Side-chain replacements in a nanobody against a Selenomonas DUF2922 domain-containing protein

Target sequence: MAKALKMVFKLSDTQTATVSLADPKAGLTKAEAEAVMTDMIAKNALVVKGVNPKAIKAVYIRSSEDQELA

Starting nanobody, numbered sequentially along the chain: EVQLVESGGGLVQPGRSLTLSCAASGFTVSTSNMGWYRQAPGKQRELVALIFGSYKYYADSVKGRFTISRDNAKNSIYLQMNSLRPEDTALYYCAKLELYIDDDGVDDEKYWGQGTQVTVSS

Predicted complex (target, then binder):
Amino acid sequence: MAKALKMVFKLSDTQTATVSLADPKAGLTKAEAEAVMTDMIAKNALVVKGVNPKAIKAVYIRSSEDQELA
Amino acid sequence: EVQLVESGGGLVQPGRSLTLSCAASGFTVSTSNMGWYRQAPGKQRELVALIFGSYKYYADSVKGRFTISRDNAKNSIYLQMNSLRPEDTALYYCAKLELYIDDDGVDDEKYWGQGTQVTVSS
């Protein structure tokens, strides 16, 4: 089971930027993740084509796994 | 071809310092988001530090003791580890982190090095 934290930032009304982080800690809460995203926005951590994301759009964990066929 | 080569690990006594290096090829470190992870035996791999432009993030367990940095001329990142504890014993990995535009990276691929071992023991 592979897990990744997806932090989705709003660039504009029509565009998003997503940071994907592998192996998020067990028990990570939305509040904890949003605090990091808010800090990244405040510090202009992401510059995408000359634009700094200004808002959080979404945050979630994506889980995936491969099933080997018998 | 993306390659990441970690170095600088070793056996040290508690309270000492080490500096880990990650040399990158196949991409430019200065325009990339990067991080350090670690995995102790029998434990889940965990995030240690991130560097996104000038922004730096640290896991609570290492905050105040570890510093991530970038040397663009050497196309490398570093992890300065001070006040080492036995609990810091782990295989340390450098990672390249992807930024996706209008895409959530459904089956994204991570680039990892082979890791460098840090052992903190008396």
């Amino acid at each position: 089971m592979a897990k990744a934290l997806k932090m989705v930032f709003k660039l504009s009304d029509t565009q998003t930027a997503t940071v994907s982080l592998a192996d998020p800690k067990a028990g990570l809460t939305k509040a904890e993740a949003e605090a990091v995203m808010t800090d990244m926005i405040a510090k202009n951590a992401l510059v995408v084509k000359g634009v700094n994301p200004k808002a959080i759009k979404a945050v979630y964990i994506r889980s995936s796994e491969d099933q080997e066929l018998a | 071809e993306v390659q990441l080569v970690e170095s600088g690990g070793g056996l040290v006594q508690p309270g000492r310092s080490l500096t880990l290096s990650c040399a990158a090829s196949g991409f430019t470190v200065s325009t990339s988001n990067m991080g350090w992870y670690r995995q102790a035996p029998g434990k889940q791999r965990e995030l240690v530090a991130l560097i996104f432009g000038s922004y730096k993030y640290y896991a609570d367990s290492v905050k105040g003791r570890f510093t991530i940095s970038r040397d663009n001329a050497k196309n490398s990142i570093y992890l300065q580890m001070n006040s080492l504890r036995p609990e810091d014993t782990a295989l340390y990995y450098c990672a390249k982190l992807e930024l996706y535009i209008d895409d959530d990276g459904v089956d994204d691929e991570k680039y990892w090095g082979q890791g460098t071992q840090v052992t903190v023991s008396s």

All structures and binding effects here are computed, and none has been tested by experiment.

Design 1. In the binder's CDR3 loop, we change valine 106 to tryptophan and aspartate 108 to serine. The valine grazes target Arg62, while the aspartate forms a salt bridge with target Lys6 and a hydrogen bond with Ser20. In the model, the pair appears to leave the binder worse at binding, so the starting sequence remains the incumbent. The tryptophan's backbone bonds to Arg62 and the serine to Lys6, probably too little to repay the lost charge pair and Ser20 bond.

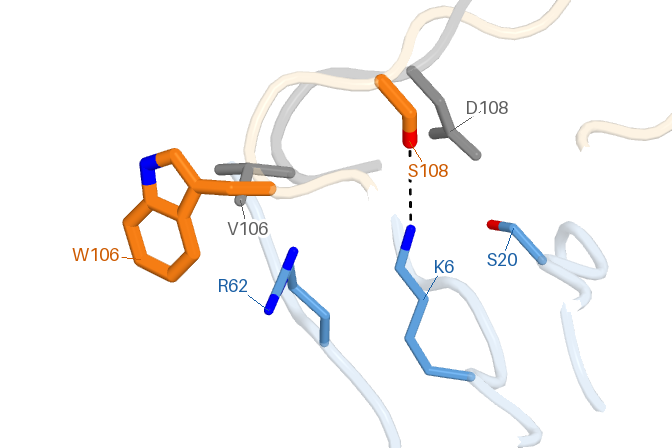
Valine 106 to tryptophan and aspartate 108 to serine (old gray, new orange), with target Lys6, Ser20 and Arg62 (blue). Here and below, any dashes link polar atoms that lie close in one sampled model; the text counts only contacts that most of the models share.

Design 2. We change aspartate 102 to glycine. The aspartate lies against target Gln15 and hydrogen-bonds to the Thr16 backbone. The replacement is expected to lower affinity. Glycine keeps the backbone pairing and adds a bond to target Thr18, but the Gln15 contact and binder Asp108's salt bridge disappear. A more flexible loop may be responsible.

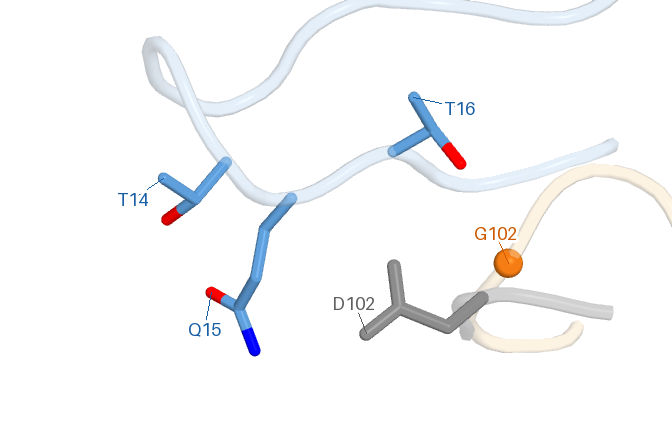
Aspartate 102 to glycine, with target Thr14, Gln15 and Thr16.

Design 3. We change isoleucine 101 to glutamate and lysine 110 to glutamine. The isoleucine touches target Ala17 and Val48; the lysine touches target Ala22 and bonds to the Ser20 backbone. With both replacements, predicted binding improves, giving a new incumbent. Glutamate retains Val48 and forms a salt bridge with target Lys49, while glutamine bonds to the Ala22 backbone. Either could account for the gain.

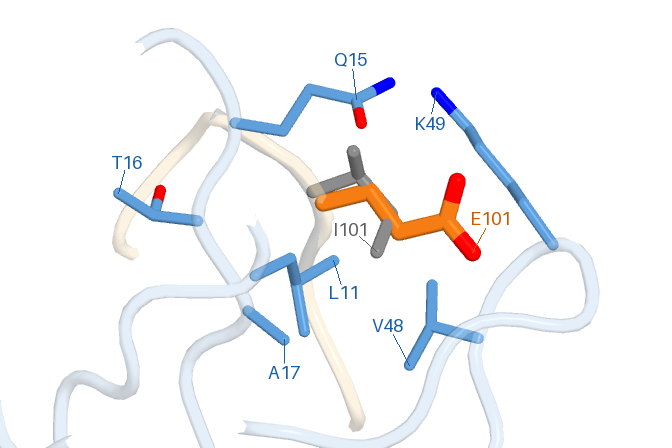
Isoleucine 101 to glutamate, with target Ala17, Val48 and Lys49.

Design 4. We change aspartate 102 to asparagine and glutamine 110 to glycine. The old residues bond to the backbones of target Thr16 and Ala22, respectively. The variant is predicted to be affinity-lowering. Asparagine preserves the Thr16 bonds, whereas glycine makes no lasting contact, so position 110 is the likelier cause.

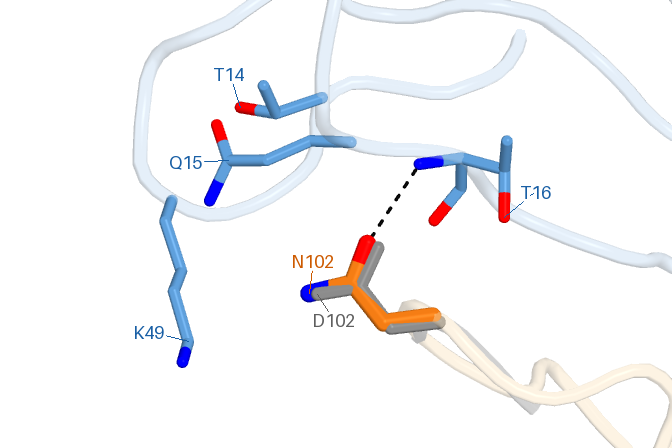
Aspartate 102 to asparagine, with target Gln15 and Thr16.

Design 5. We change phenylalanine 52 to isoleucine and glutamate 98 to glutamine. The phenylalanine, in CDR2, meets target Val19, Met40 and Ala45; the glutamate pairs backbones with target Ser20. The modelled binder appears better at binding and becomes the incumbent. Isoleucine contacts target Met40, Ala45 and Leu46, and glutamine keeps the pairing. Better hydrophobic fit or removal of a negative charge may help.

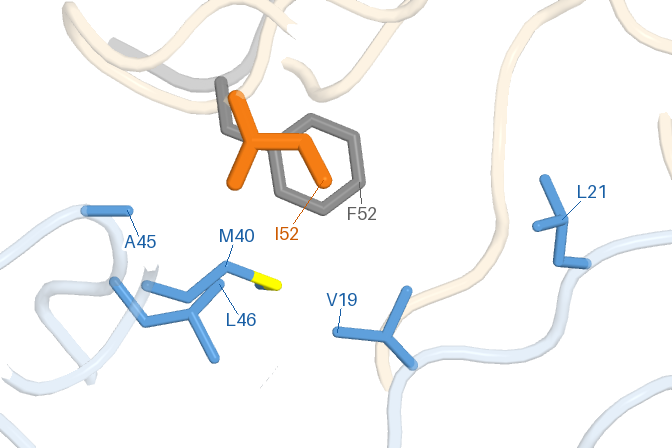
Phenylalanine 52 to isoleucine, with target Val19, Met40, Ala45 and Leu46.

Design 6. We change valine 106 to threonine, where the binder only brushes target Arg62. This is expected to leave affinity about the same, and the incumbent stays. Threonine makes equally marginal contact, which probably explains why its hydroxyl matters little.

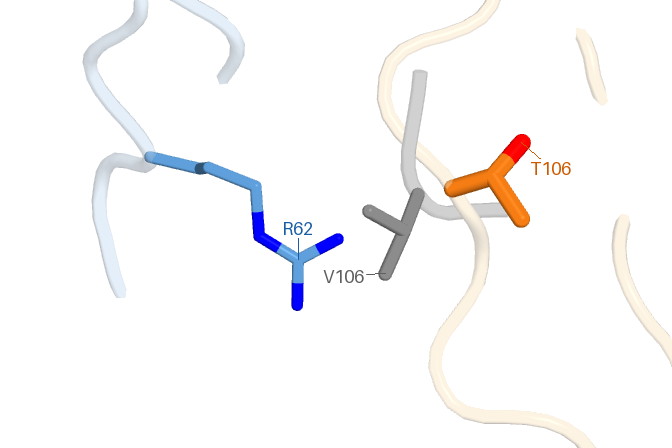
Valine 106 to threonine, with target Arg62.

Design 7. We change aspartate 104 to glycine and glutamine 110 to isoleucine. The aspartate hydrogen-bonds to target Lys6 and Tyr60 and forms a salt bridge with Arg62; the glutamine bonds to target Ala22. With this pair, predicted binding weakens sharply. Glycine loses steady contact, and isoleucine touches Ala22 without the hydrogen bond. This comparison cannot separate the losses.

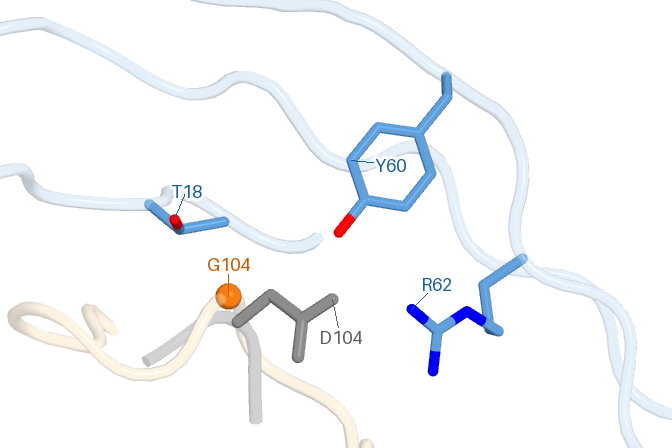
Aspartate 104 to glycine, with target Thr18, Tyr60 and Arg62.

Design 8. We change glutamine 110 to isoleucine alone. The glutamine rests against target Ala22 and bonds to its backbone. The variant is predicted to be strongly affinity-lowering. Isoleucine only skims target Ser20 and Ala22. This replacement suffices for a large loss, plausibly because a hydrocarbon side chain cannot supply the amide's hydrogen bond.

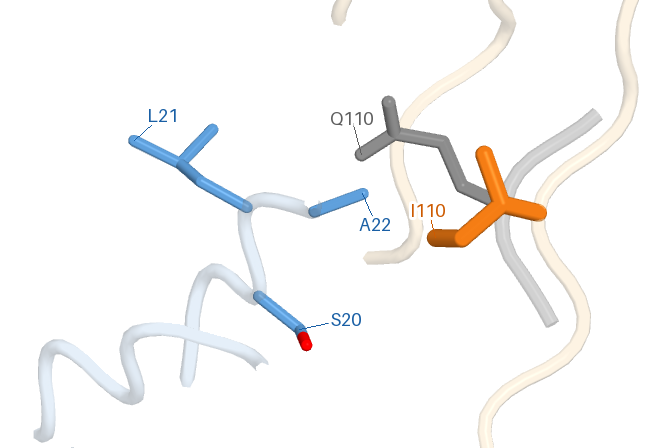
Glutamine 110 to isoleucine, with target Ser20, Leu21 and Ala22.

Design 9. We change tyrosine 57 to valine, where the ring leans on Val36 in a target helix. In the model, the binder appears no better or worse at binding, and the incumbent stays. Valine scarcely reaches Val36, suggesting that this contact contributes little.

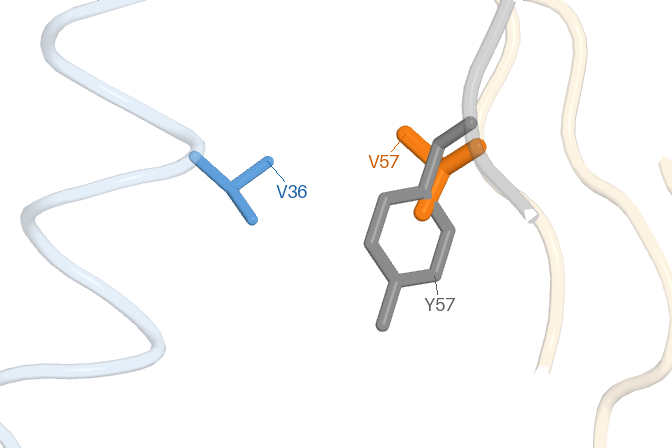
Tyrosine 57 to valine, with target Val36.

Design 10. We change tyrosine 55 to methionine and tyrosine 100 to isoleucine. The first covers target Asp39, Met40, Lys43 and Ala45; the second touches target Ser20 and pairs backbones with Thr18. The replacements are expected to lower affinity. The pairing survives, but methionine misses Met40 and isoleucine misses Ser20. One or both sites may need the breadth of an aromatic ring.

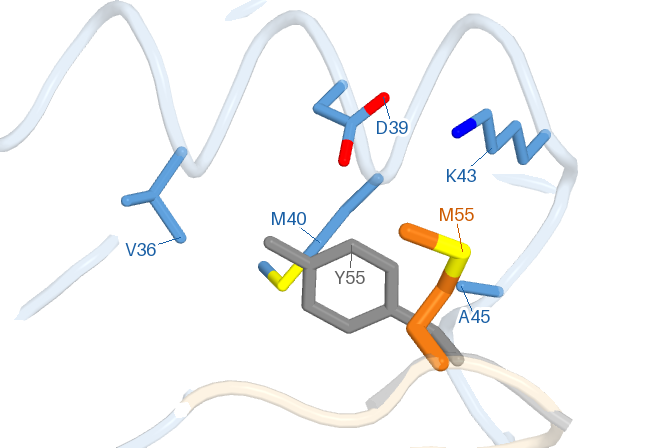
Tyrosine 55 to methionine, with target Asp39, Met40, Lys43 and Ala45.

Design 11. We change aspartate 104 to serine and glutamine 110 to glutamate. The aspartate engages target Lys6, Tyr60 and Arg62, and the glutamine target Ala22. With these replacements, computed binding weakens greatly. Serine holds no stable contact, and glutamate hardly meets Ala22. Although shaped like glutamine, a charged glutamate side chain cannot donate a hydrogen bond to a backbone carbonyl, which may contribute.

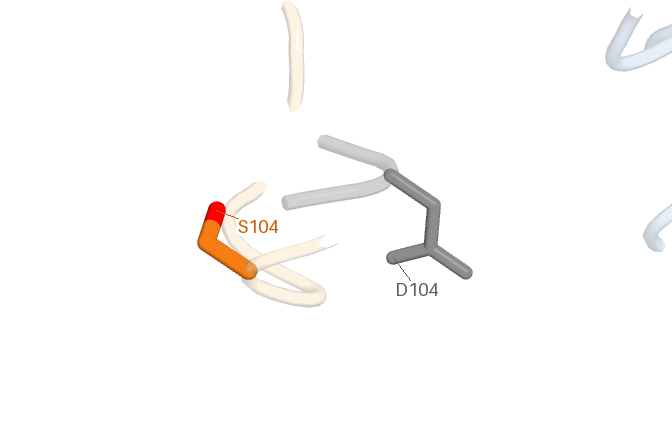
Aspartate 104 to serine, with the old binder overlaid on the new pose and no target residue near enough to draw.

Design 12. We change aspartate 103 to glutamine and glutamine 110 to leucine. The aspartate lightly brushes target Thr16 and Thr18; the old glutamine bonds to target Ala22. The variant is computed to be strongly affinity-lowering. Binder Gln103 bonds through its backbone to Thr18, while Leu110 touches Ala22 without bonding. The missing amide at 110 is again the likely cause.

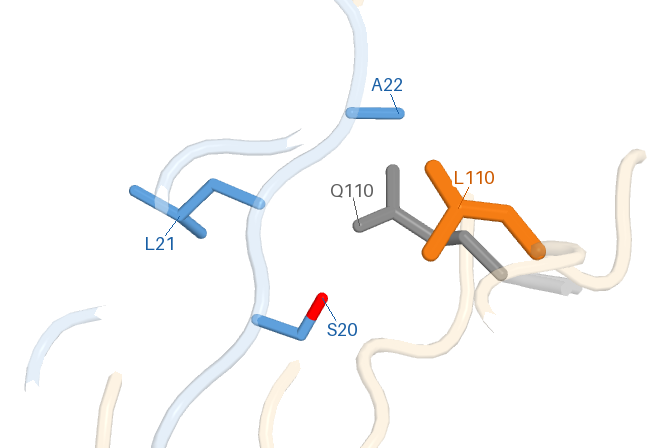
Glutamine 110 to leucine, with target Ser20, Leu21 and Ala22.

Design 13. We change aspartate 102 to glycine and aspartate 104 to serine. The first contacts target Gln15 and Thr16, the second target Lys6, Tyr60 and Arg62. With both, predicted binding holds roughly steady, and the incumbent stays. Glycine's backbone bonds to target Thr16 and Thr18, while serine disengages. Binder Asp104 thus seems dispensable here, pointing to position 110 in design 11. The contacts do not clearly explain why the glycine is tolerated here but not in design 2.

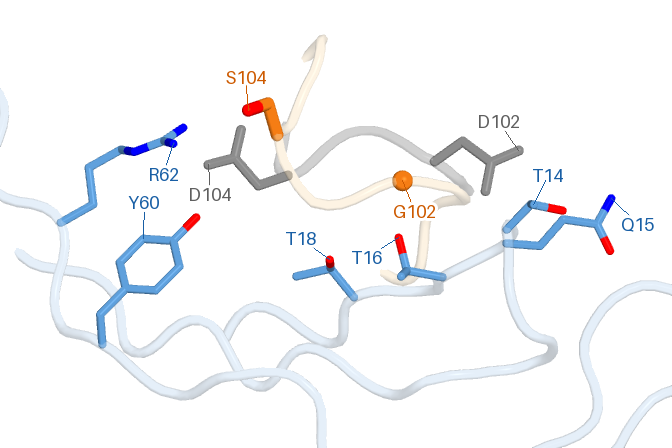
Aspartate 102 to glycine and aspartate 104 to serine, with target Gln15, Thr16, Thr18, Tyr60 and Arg62.

Design 14. We change leucine 50 to proline, where CDR2 contacts target Leu21. In the model, this appears to leave the binder better at binding, and it becomes the incumbent. Proline itself only grazes Leu21. However, binder Ser54 now hydrogen-bonds to the target Ala45 backbone, and binder Ile52 shifts from target Ala45 and Leu46 to Val19. Proline's constrained backbone may help indirectly by repositioning the loop.

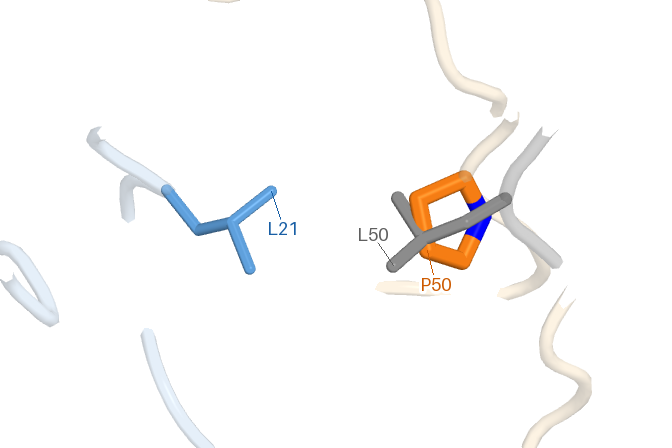
Leucine 50 to proline, with target Leu21.

Design 15. We change glutamate 101 to tryptophan. The glutamate lies against Val48 and Lys49 in a target loop. The replacement is expected to lower affinity greatly. Tryptophan keeps those neighbours and adds target Leu11, so the contacts alone do not explain the loss. Excess bulk or removal of negative charge near Lys49 may matter, although the incumbent shows no salt bridge there.

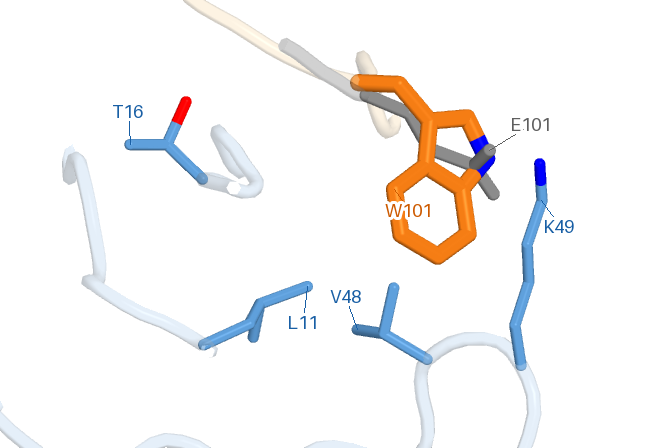
Glutamate 101 to tryptophan, with target Leu11, Val48 and Lys49.

Design 16. We change tyrosine 55 to aspartate and leucine 99 to proline. The tyrosine spans target Val36, Asp39, Met40, Lys43 and Ala45, hydrogen-bonding to Asp39; the leucine meets target Val19 and Val48. With this pair, predicted binding weakens severely. The binder cannot be placed reliably, so its new contacts are unknown. Aspartate might repel Asp39, and proline might distort the neighbouring backbone pairing.

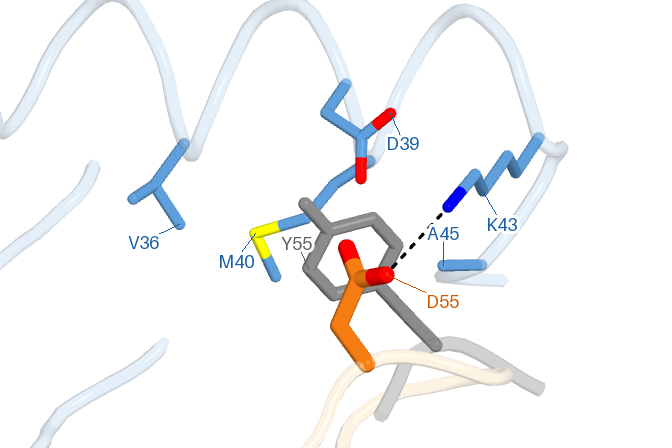
Tyrosine 55 to aspartate, with target Val36, Asp39, Met40 and Lys43.

Design 17. We change glycine 53 to glutamate and aspartate 108 to serine. The glycine just reaches target Ala45 and Leu46; the aspartate bonds to target Lys6 and Ser20. The variant is predicted to be strongly affinity-lowering. Glutamate rests against Leu46, but binder Ser54 loses its backbone pairing with Ala45, and Ser108 makes no steady contact. Crowding in CDR2 may compound the loss of the aspartate, also removed in design 1.

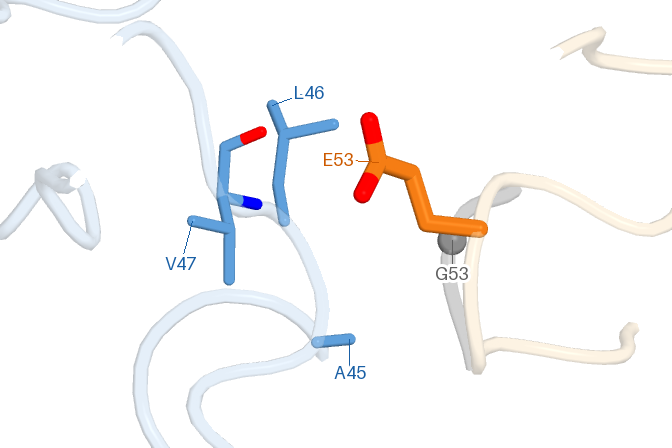
Glycine 53 to glutamate, with target Ala45, Leu46 and Val47.

Design 18. We change tyrosine 55 to isoleucine and tyrosine 100 to glutamate. The first lies along the target helix and bonds to its Asp39; the second contacts target Thr18 and Ser20. The modelled binder appears far worse at binding. Isoleucine retains only target Lys43 and Ala45, glutamate keeps only the Thr18 backbone pairing, and binder Ser54 loses its bonds to Ala45. As in design 10, lost aromatic packing is a plausible cause.

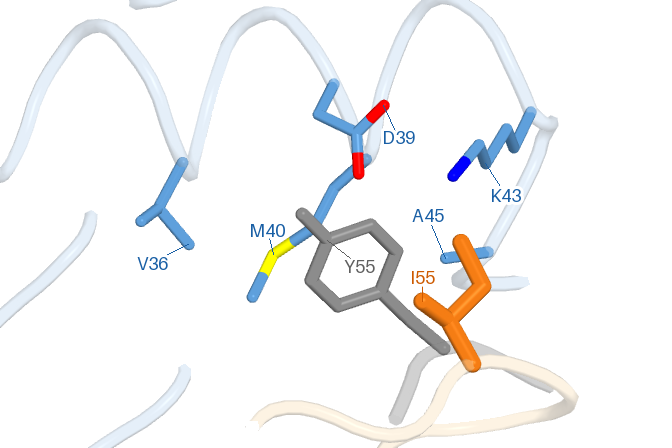
Tyrosine 55 to isoleucine, with target Asp39, Met40, Lys43 and Ala45.

The best overall is design 14, with a confidently modelled interface and far better predicted binding than the start. It carries leucine 50 to proline, phenylalanine 52 to isoleucine, glutamate 98 to glutamine, isoleucine 101 to glutamate and lysine 110 to glutamine.

Final sequence: EVQLVESGGGLVQPGRSLTLSCAASGFTVSTSNMGWYRQAPGKQRELVAPIIGSYKYYADSVKGRFTISRDNAKNSIYLQMNSLRPEDTALYYCAKLQLYEDDDGVDDEQYWGQGTQVTVSS

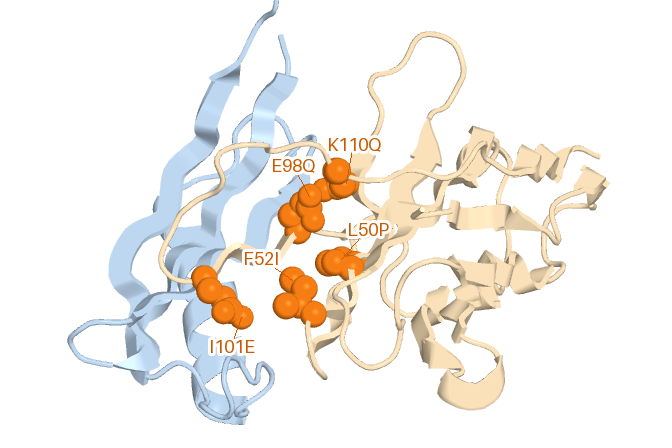
The final complex, with the target pale blue, the binder pale orange and side chains that differ from the start as orange spheres.

Against this target, the predictions favor a CDR3 whose backbone at 98, 100 and 102 pairs with the target strand at Ser20, Thr18 and Thr16. Single replacements support glutamine at binder position 110 to bond with target Ala22, glutamate over tryptophan at 101 beside target Lys49, and proline at 50, apparently to position CDR2. Paired replacements suggest, less firmly, an aliphatic residue at 52 against target Val19 and Met40, glycine at 53, tyrosines at 55 and 100, leucine at 99, and aspartate at 108 facing target Lys6.

The binder tolerates valine at 57 and threonine at 106, and even its well-connected Asp104 can be replaced in one setting. The predictions argue against hydrophobic or acidic side chains at 110, a bulky ring at 101, and changes that strip aromatic packing from the target's helix and strand.